# Reshaping a minibinder for a Streptomyces acyl carrier protein

The target is an acyl carrier protein from an unclassified Streptomyces.

Target sequence: MSEPAVSVIDGVLEEVATSFGLASVSIDDSFVDLRVNSVAVLRLMAALEKRFDIPLDLVDLFQAQAVDDLVELVTSSLDQRNGE

Starting minibinder: NDDADDLDDEEIDAIIEQFPPPFSELVSYIAEAVEILKSSSSSSSSNDEKISDAIEVLSILKSYPRTRKLVLRPGELTGDVDVDEIDDAIDAVP

Here is the predicted structure of the unmutated complex.
Amino acid sequence: MSEPAVSVIDGVLEEVATSFGLASVSIDDSFVDLRVNSVAVLRLMAALEKRFDIPLDLVDLFQAQAVDDLVELVTSSLDQRNGE
Amino acid sequence: NDDADDLDDEEIDAIIEQFPPPFSELVSYIAEAVEILKSSSSSSSSNDEKISDAIEVLSILKSYPRTRKLVLRPGELTGDVDVDEIDDAIDAVP
């Protein structure tokens, strides 16, 4: 059990909901179905980078299929940045 | 730094071929945002939110050179947008 990543999960869900103008978002939701437009994805990238202090790439967000994939991207980036 | 993480033209083309509609859509939004900022004296209540969104988007592009380079590629997915005006607007954001 490497991560009680509740704060990461909650943060990603909050930022997705905010960026896409949704009342709530589930980790199992299809990100492809949820995304409204490319601008919303750009805002989401910046919001996640700011919230978690991590580097993200817009291409990675466009490749995501589910909201869980965003959680994995954020978690992986946080793991890579530890020790910086 | 200037060549370590920078995208070259072939890498950009490969990325764009995967996601052509998202980049074209993004550039169109940014072009509208630039027009809103340039004509700020014609404001209405709807412009306050669009002005704030426009500044946010341009600030993101200024902070993320890879994304800026992808979005501002002339003649690929931009349609009828003025890339030079967008580039100037990005540099003008504080």

Nothing here is measured in a lab: structures and outcomes alike are computed predictions.

## 1. F19I/Y29D/Y64Q

In the F19I/Y29D/Y64Q variant, predicted recognition of the target is far poorer. In the starting binder, Phe19 rests against target Phe62 and Gln63, Tyr29 covers target Val39, and Tyr64 lies on target Met45 while hydrogen-bonding to Glu49. Removing these rings probably costs buried surface, but the variant cannot be placed reliably, and no single swap can be blamed. The starting design remains the template, the best so far, on which the next variant is built.

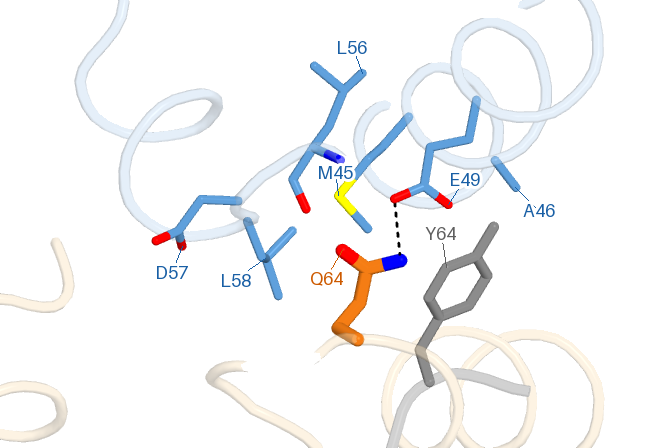
Y64Q near target Met45 and Glu49, with the old side chain gray, the new one orange and target residues blue. Throughout, dashed lines are the polar contacts of just the one model drawn; the text follows the consensus of the predictions, so the two can differ.

## 2. F23L

With F23L, the modelled bond with the target is about as strong as in the template. On binder helix 2, Phe23 meets target Phe62, whereas leucine only grazes target Ser38. That aromatic contact seems dispensable, though the swap is not kept.

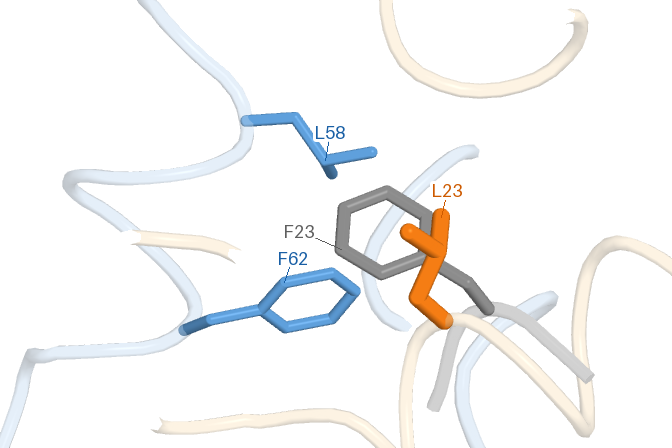
F23L beside target Leu58 and Phe62.

## 3. Y64R

Against the target, Y64R makes for a better predicted binder. In this binder loop, tyrosine contacts target Met45 and hydrogen-bonds to Glu49. Arginine instead lies against target Ala46 and forms a salt bridge with Glu49, suggesting that a positive charge suits this carboxylate better than a neutral hydroxyl. This variant becomes the template.

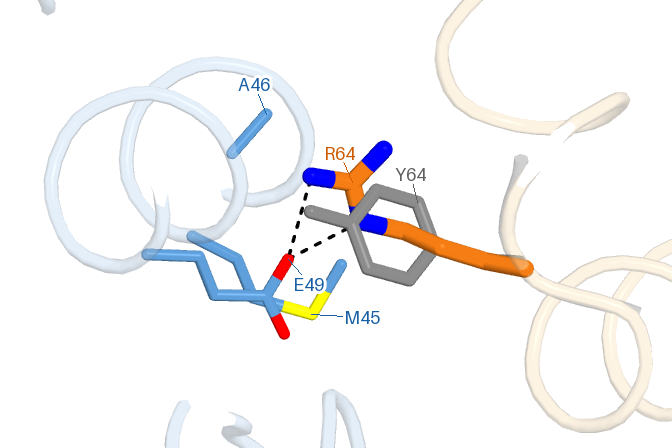
Y64R with target Met45, Ala46 and Glu49.

## 4. F19N/I60E/T67W

In the F19N/I60E/T67W variant, recognition is predicted to be poorer. Binder Asn19 hydrogen-bonds to target Gln63 instead of resting on it, and Trp67 reaches target Leu42 and Met45 as well as Leu58. However, Glu60 keeps only target Ala46, giving up isoleucine's contacts with Leu42 and Arg43, and binder Pro22 and Glu25 lose their hydrogen bonds to target Ser38. A charge at a greasy spot may be the trouble, although these swaps are not separated. The template stays.

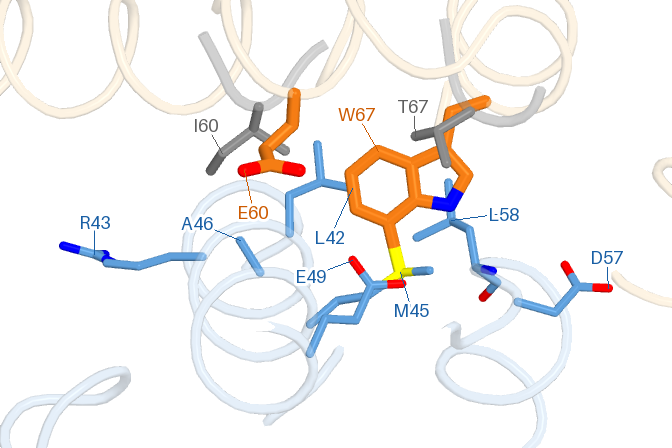
T67W and I60E near target Leu42, Arg43, Met45, Ala46 and Leu58.

## 5. V71I

With V71I, the computed bond is about as strong as the template's. Val71, on binder helix 4, has no lasting target contact. The longer isoleucine reaches target Leu58, but binder Ile15 lets go of target Val59. Gain and loss may cancel, and the swap is left behind.

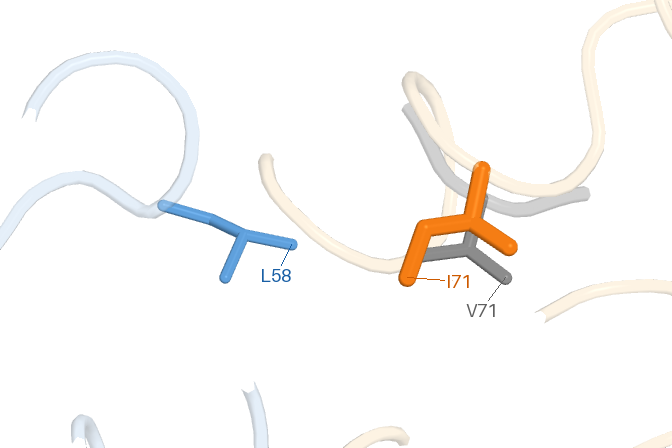
V71I beside target Leu58.

## 6. P22D

P22D makes for a far worse binder in the prediction. Pro22, early in binder helix 2, sits against target Phe62 and hydrogen-bonds through its backbone to target Ser38. No dependable arrangement emerges for the variant, but a carboxylate is plausibly a poor neighbour for an aromatic ring. The template is unchanged.

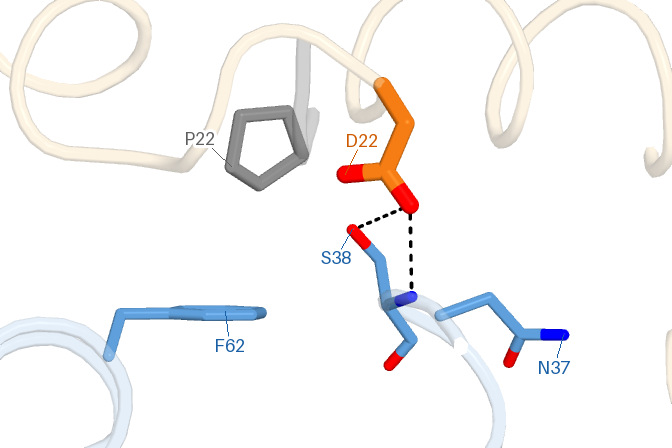
P22D with target Asn37, Ser38 and Phe62.

## 7. Y29L/L70F

In the Y29L/L70F variant, modelled recognition is far poorer. In the template, Tyr29 covers target Val39, while Leu70 on helix 4 only brushes target Leu58 and Val59. The variant's placement is uncertain, so either the lost ring or the added bulk could be responsible. Neither swap is kept.

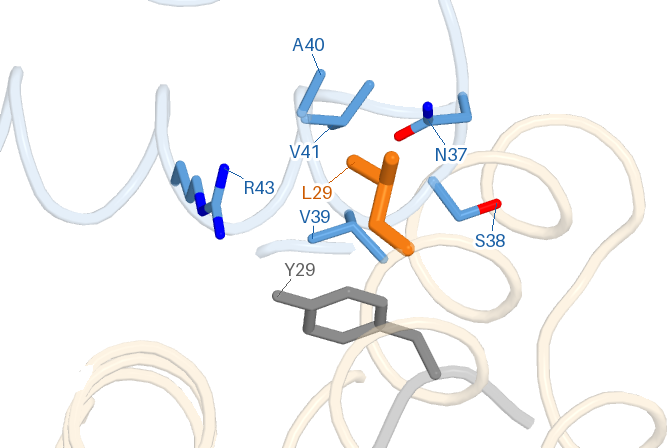
Y29L laid onto the template's pose, near target Ser38, Val39 and Arg43.

## 8. L61A

With L61A, the bond is expected to be far weaker than in the template. Leu61, on binder helix 3, hardly reaches target Leu42, and the variant yields no trustworthy complex. So slight a contact explains little; leucine may instead support the binder's own fold. It stays.

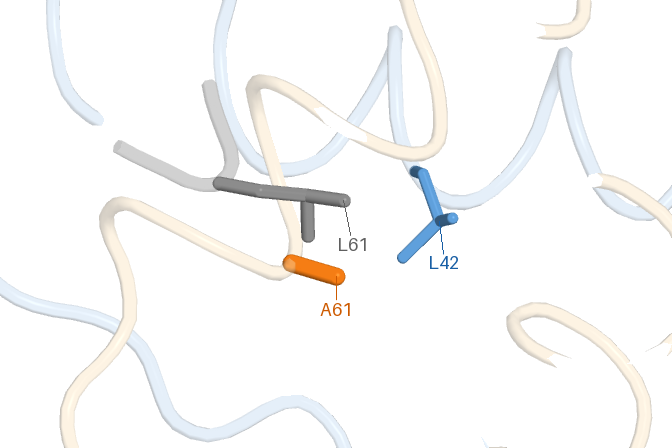
L61A beside target Leu42.

## 9. I86A

I86A makes for a far worse predicted binder. Ile86, on binder helix 5, has no persistent target contact, and the variant cannot be positioned with confidence. Contacts do not explain this, though alanine might leave a cavity between the binder's helices. The swap is dropped.

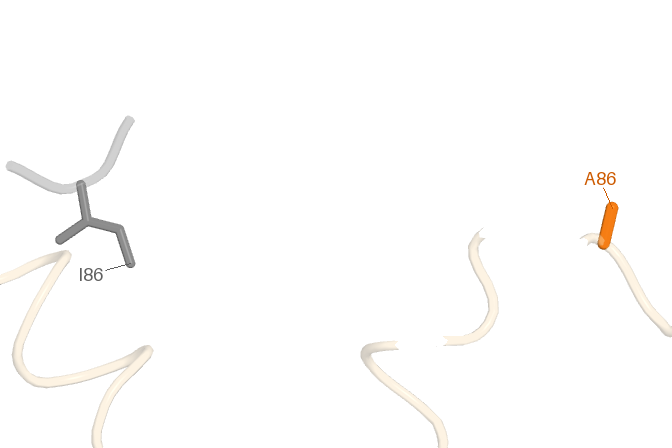
I86A laid onto the template's pose, with no target residue near enough to draw.

## 10. F19Y

In the F19Y variant, predicted recognition is essentially intact. Either ring in this binder loop rests on target Gln63, and binder Pro21 now meets target Phe62. The added hydroxyl seems tolerated without benefit, so the template keeps phenylalanine.

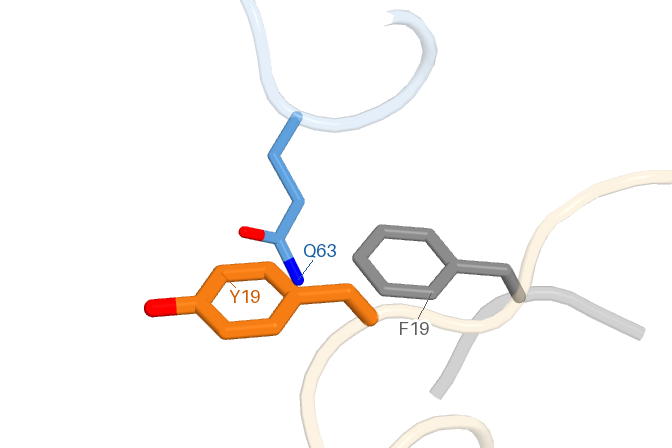
F19Y beside target Gln63, with the old binder laid onto the new pose.

## 11. D53N

With D53N, the modelled bond is about as strong as before. Asp53, on binder helix 3, forms a salt bridge with target Arg43 in the starting design but simply lies against it in the template. Asparagine only skims that arginine, and binder Glu25 loses contact with target Asn37. The charge at position 53 appears to matter little, and the template stands.

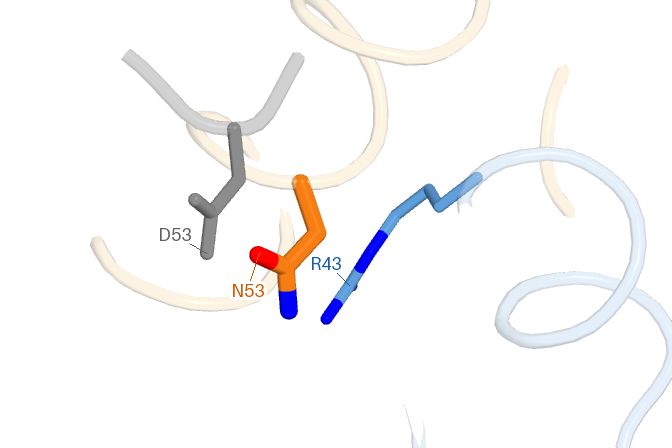
D53N beside target Arg43.

## 12. L26F

L26F is predicted to make a worse binder. Leu26, on binder helix 2, nestles against target Ser38, Val39 and Leu42. Phenylalanine keeps these and adds target Leu58 and Phe62, but other contacts shift: binder Ile60 loses target Arg43, and binder Arg64 trades target Ala46 for Met45. The ring may be too bulky, gaining neighbours at the expense of the overall fit. Leucine stays.

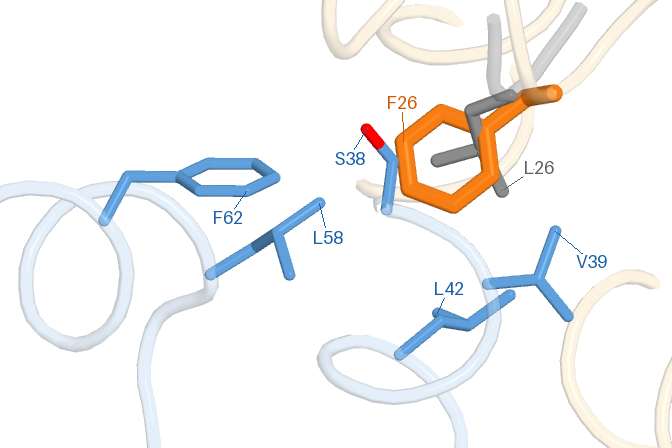
L26F among target Ser38, Val39, Leu42, Leu58 and Phe62.

## 13. L26V

In the L26V variant, computed recognition is far poorer. There is no reliable complex to inspect, but the shorter valine may fall short of target Ser38, Val39 and Leu42, and its branching near the backbone suits helices less well. Together with L26F, this suggests a site fitted to leucine's size and shape. The template is retained.

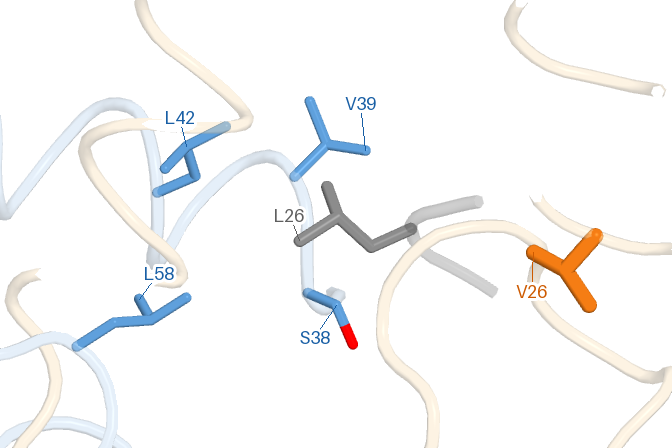
L26V laid onto the template's pose, near target Ser38, Val39, Leu42 and Leu58.

## 14. I60M

With I60M, the predicted bond is weaker than in the template. Both side chains reach from binder helix 3 to target Leu42, Arg43 and Ala46, so local contacts do not explain the drop. Elsewhere, binder Glu25 loses its hold on target Asn37 and Ser38. Perhaps the stiffer isoleucine seats the binder better, and it is kept.

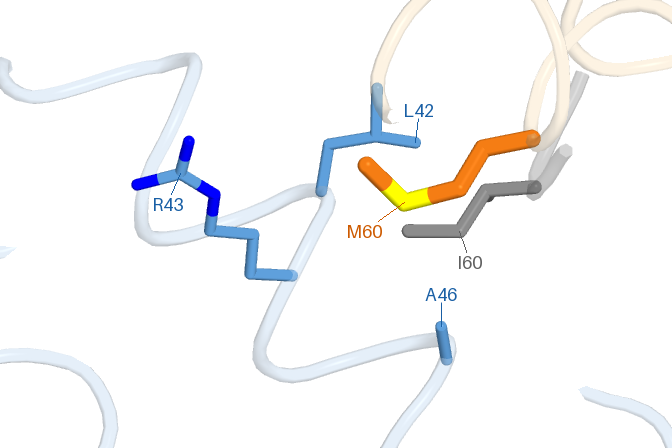
I60M with target Leu42, Arg43 and Ala46.

## 15. I15D/R64L/T67W

I15D/R64L/T67W makes for a far worse modelled binder. In the template, Ile15 on helix 1 touches target Val59, Arg64 pairs with target Glu49, and Thr67 meets target Leu58. The swaps put a charge at a nonpolar contact, remove a salt-bridge partner and add bulk. Any could contribute, and the variant's placement is too uncertain to tell. None is carried forward.

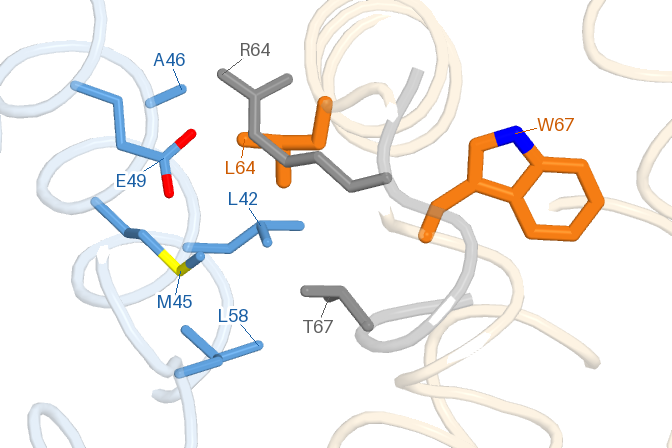
R64L and T67W near target Met45, Ala46, Glu49 and Leu58.

## 16. P22A/P74A

In the P22A/P74A variant, predicted recognition is far better. Binder Ala22 preserves proline's backbone hydrogen bond to target Ser38 and its contact with Phe62, while position 74 on helix 4 makes no steady contact either way. Binder Phe19 regains target Phe62, and Glu25 loses target Asn37.

These modest changes hardly explain so large a gain. Alanine may let either helix settle more comfortably, without the charge that aspartate brings to position 22. Neither swap can take sole credit, and both enter the template.

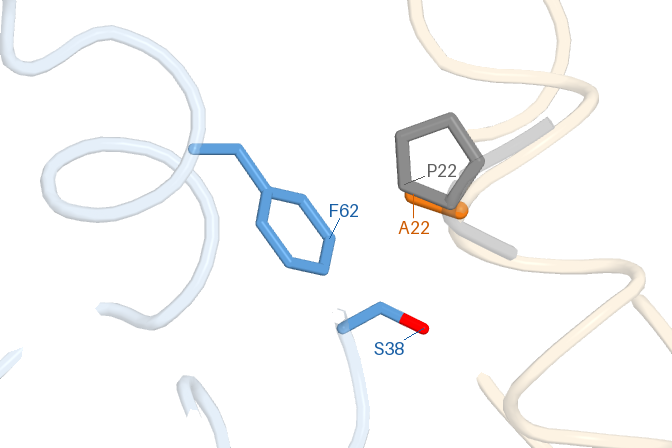
P22A with target Ser38 and Phe62.

## 17. D3L/I12V/S44A

With D3L/I12V/S44A, the computed bond is stronger than in the template. Binder positions 3 and 44 lie in loops and position 12 in helix 1, and none holds a steady target contact before or after. The contacts leave this gain unexplained. All three swaps are kept.

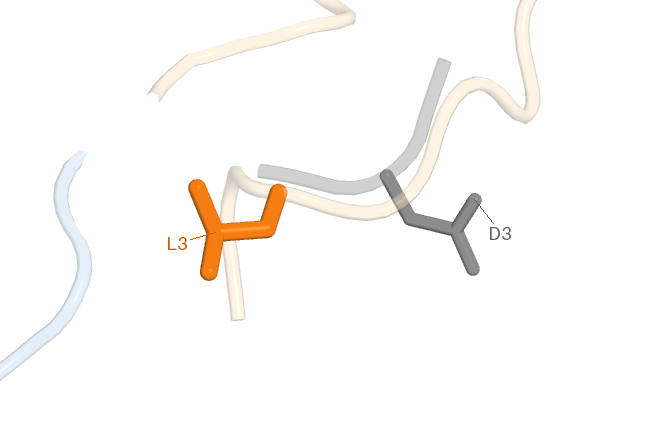
D3L, with no target residue close enough to draw.

## What this target wants from a binder

The best design carries D3L/I12V/P22A/S44A/Y64R/P74A. Its interface is modelled with confidence, and it is predicted to bind far better than the start.

Final sequence: NDLADDLDDEEVDAIIEQFPPAFSELVSYIAEAVEILKSSSSSASSNDEKISDAIEVLSILKSRPRTRKLVLRAGELTGDVDVDEIDDAIDAVP

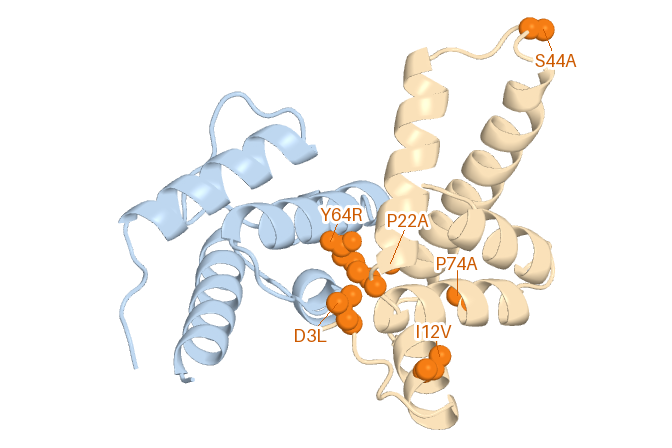
The final complex, with the target pale blue, the binder pale orange and side chains that differ from the start as orange spheres.

The predictions favor a closely fitted nonpolar centre: binder Leu26 against target Ser38, Val39 and Leu42, and binder Ile60 against target Leu42, Arg43 and Ala46. Alongside, binder Ile15, Phe19, Ala22 and Phe23 cover the target patch of Val59, Phe62 and Gln63. Position 22 appears to suit a small, uncharged residue, while 19 tolerates tyrosine and 23 leucine.

Around that centre, they favor complementary polar groups, most clearly binder Arg64 opposite target Glu49. In the final model, binder Glu56 and Tyr29 also engage target Arg43, binder Arg66 pairs with target Asp57, and binder Glu25 and the Ala22 backbone hydrogen-bond to target Ser38.

The predictions argue against aspartate at binder position 22, resizing Leu26, methionine at 60, and trimming Leu61 or Ile86 to alanine, even though these last two have little or no contact with the target.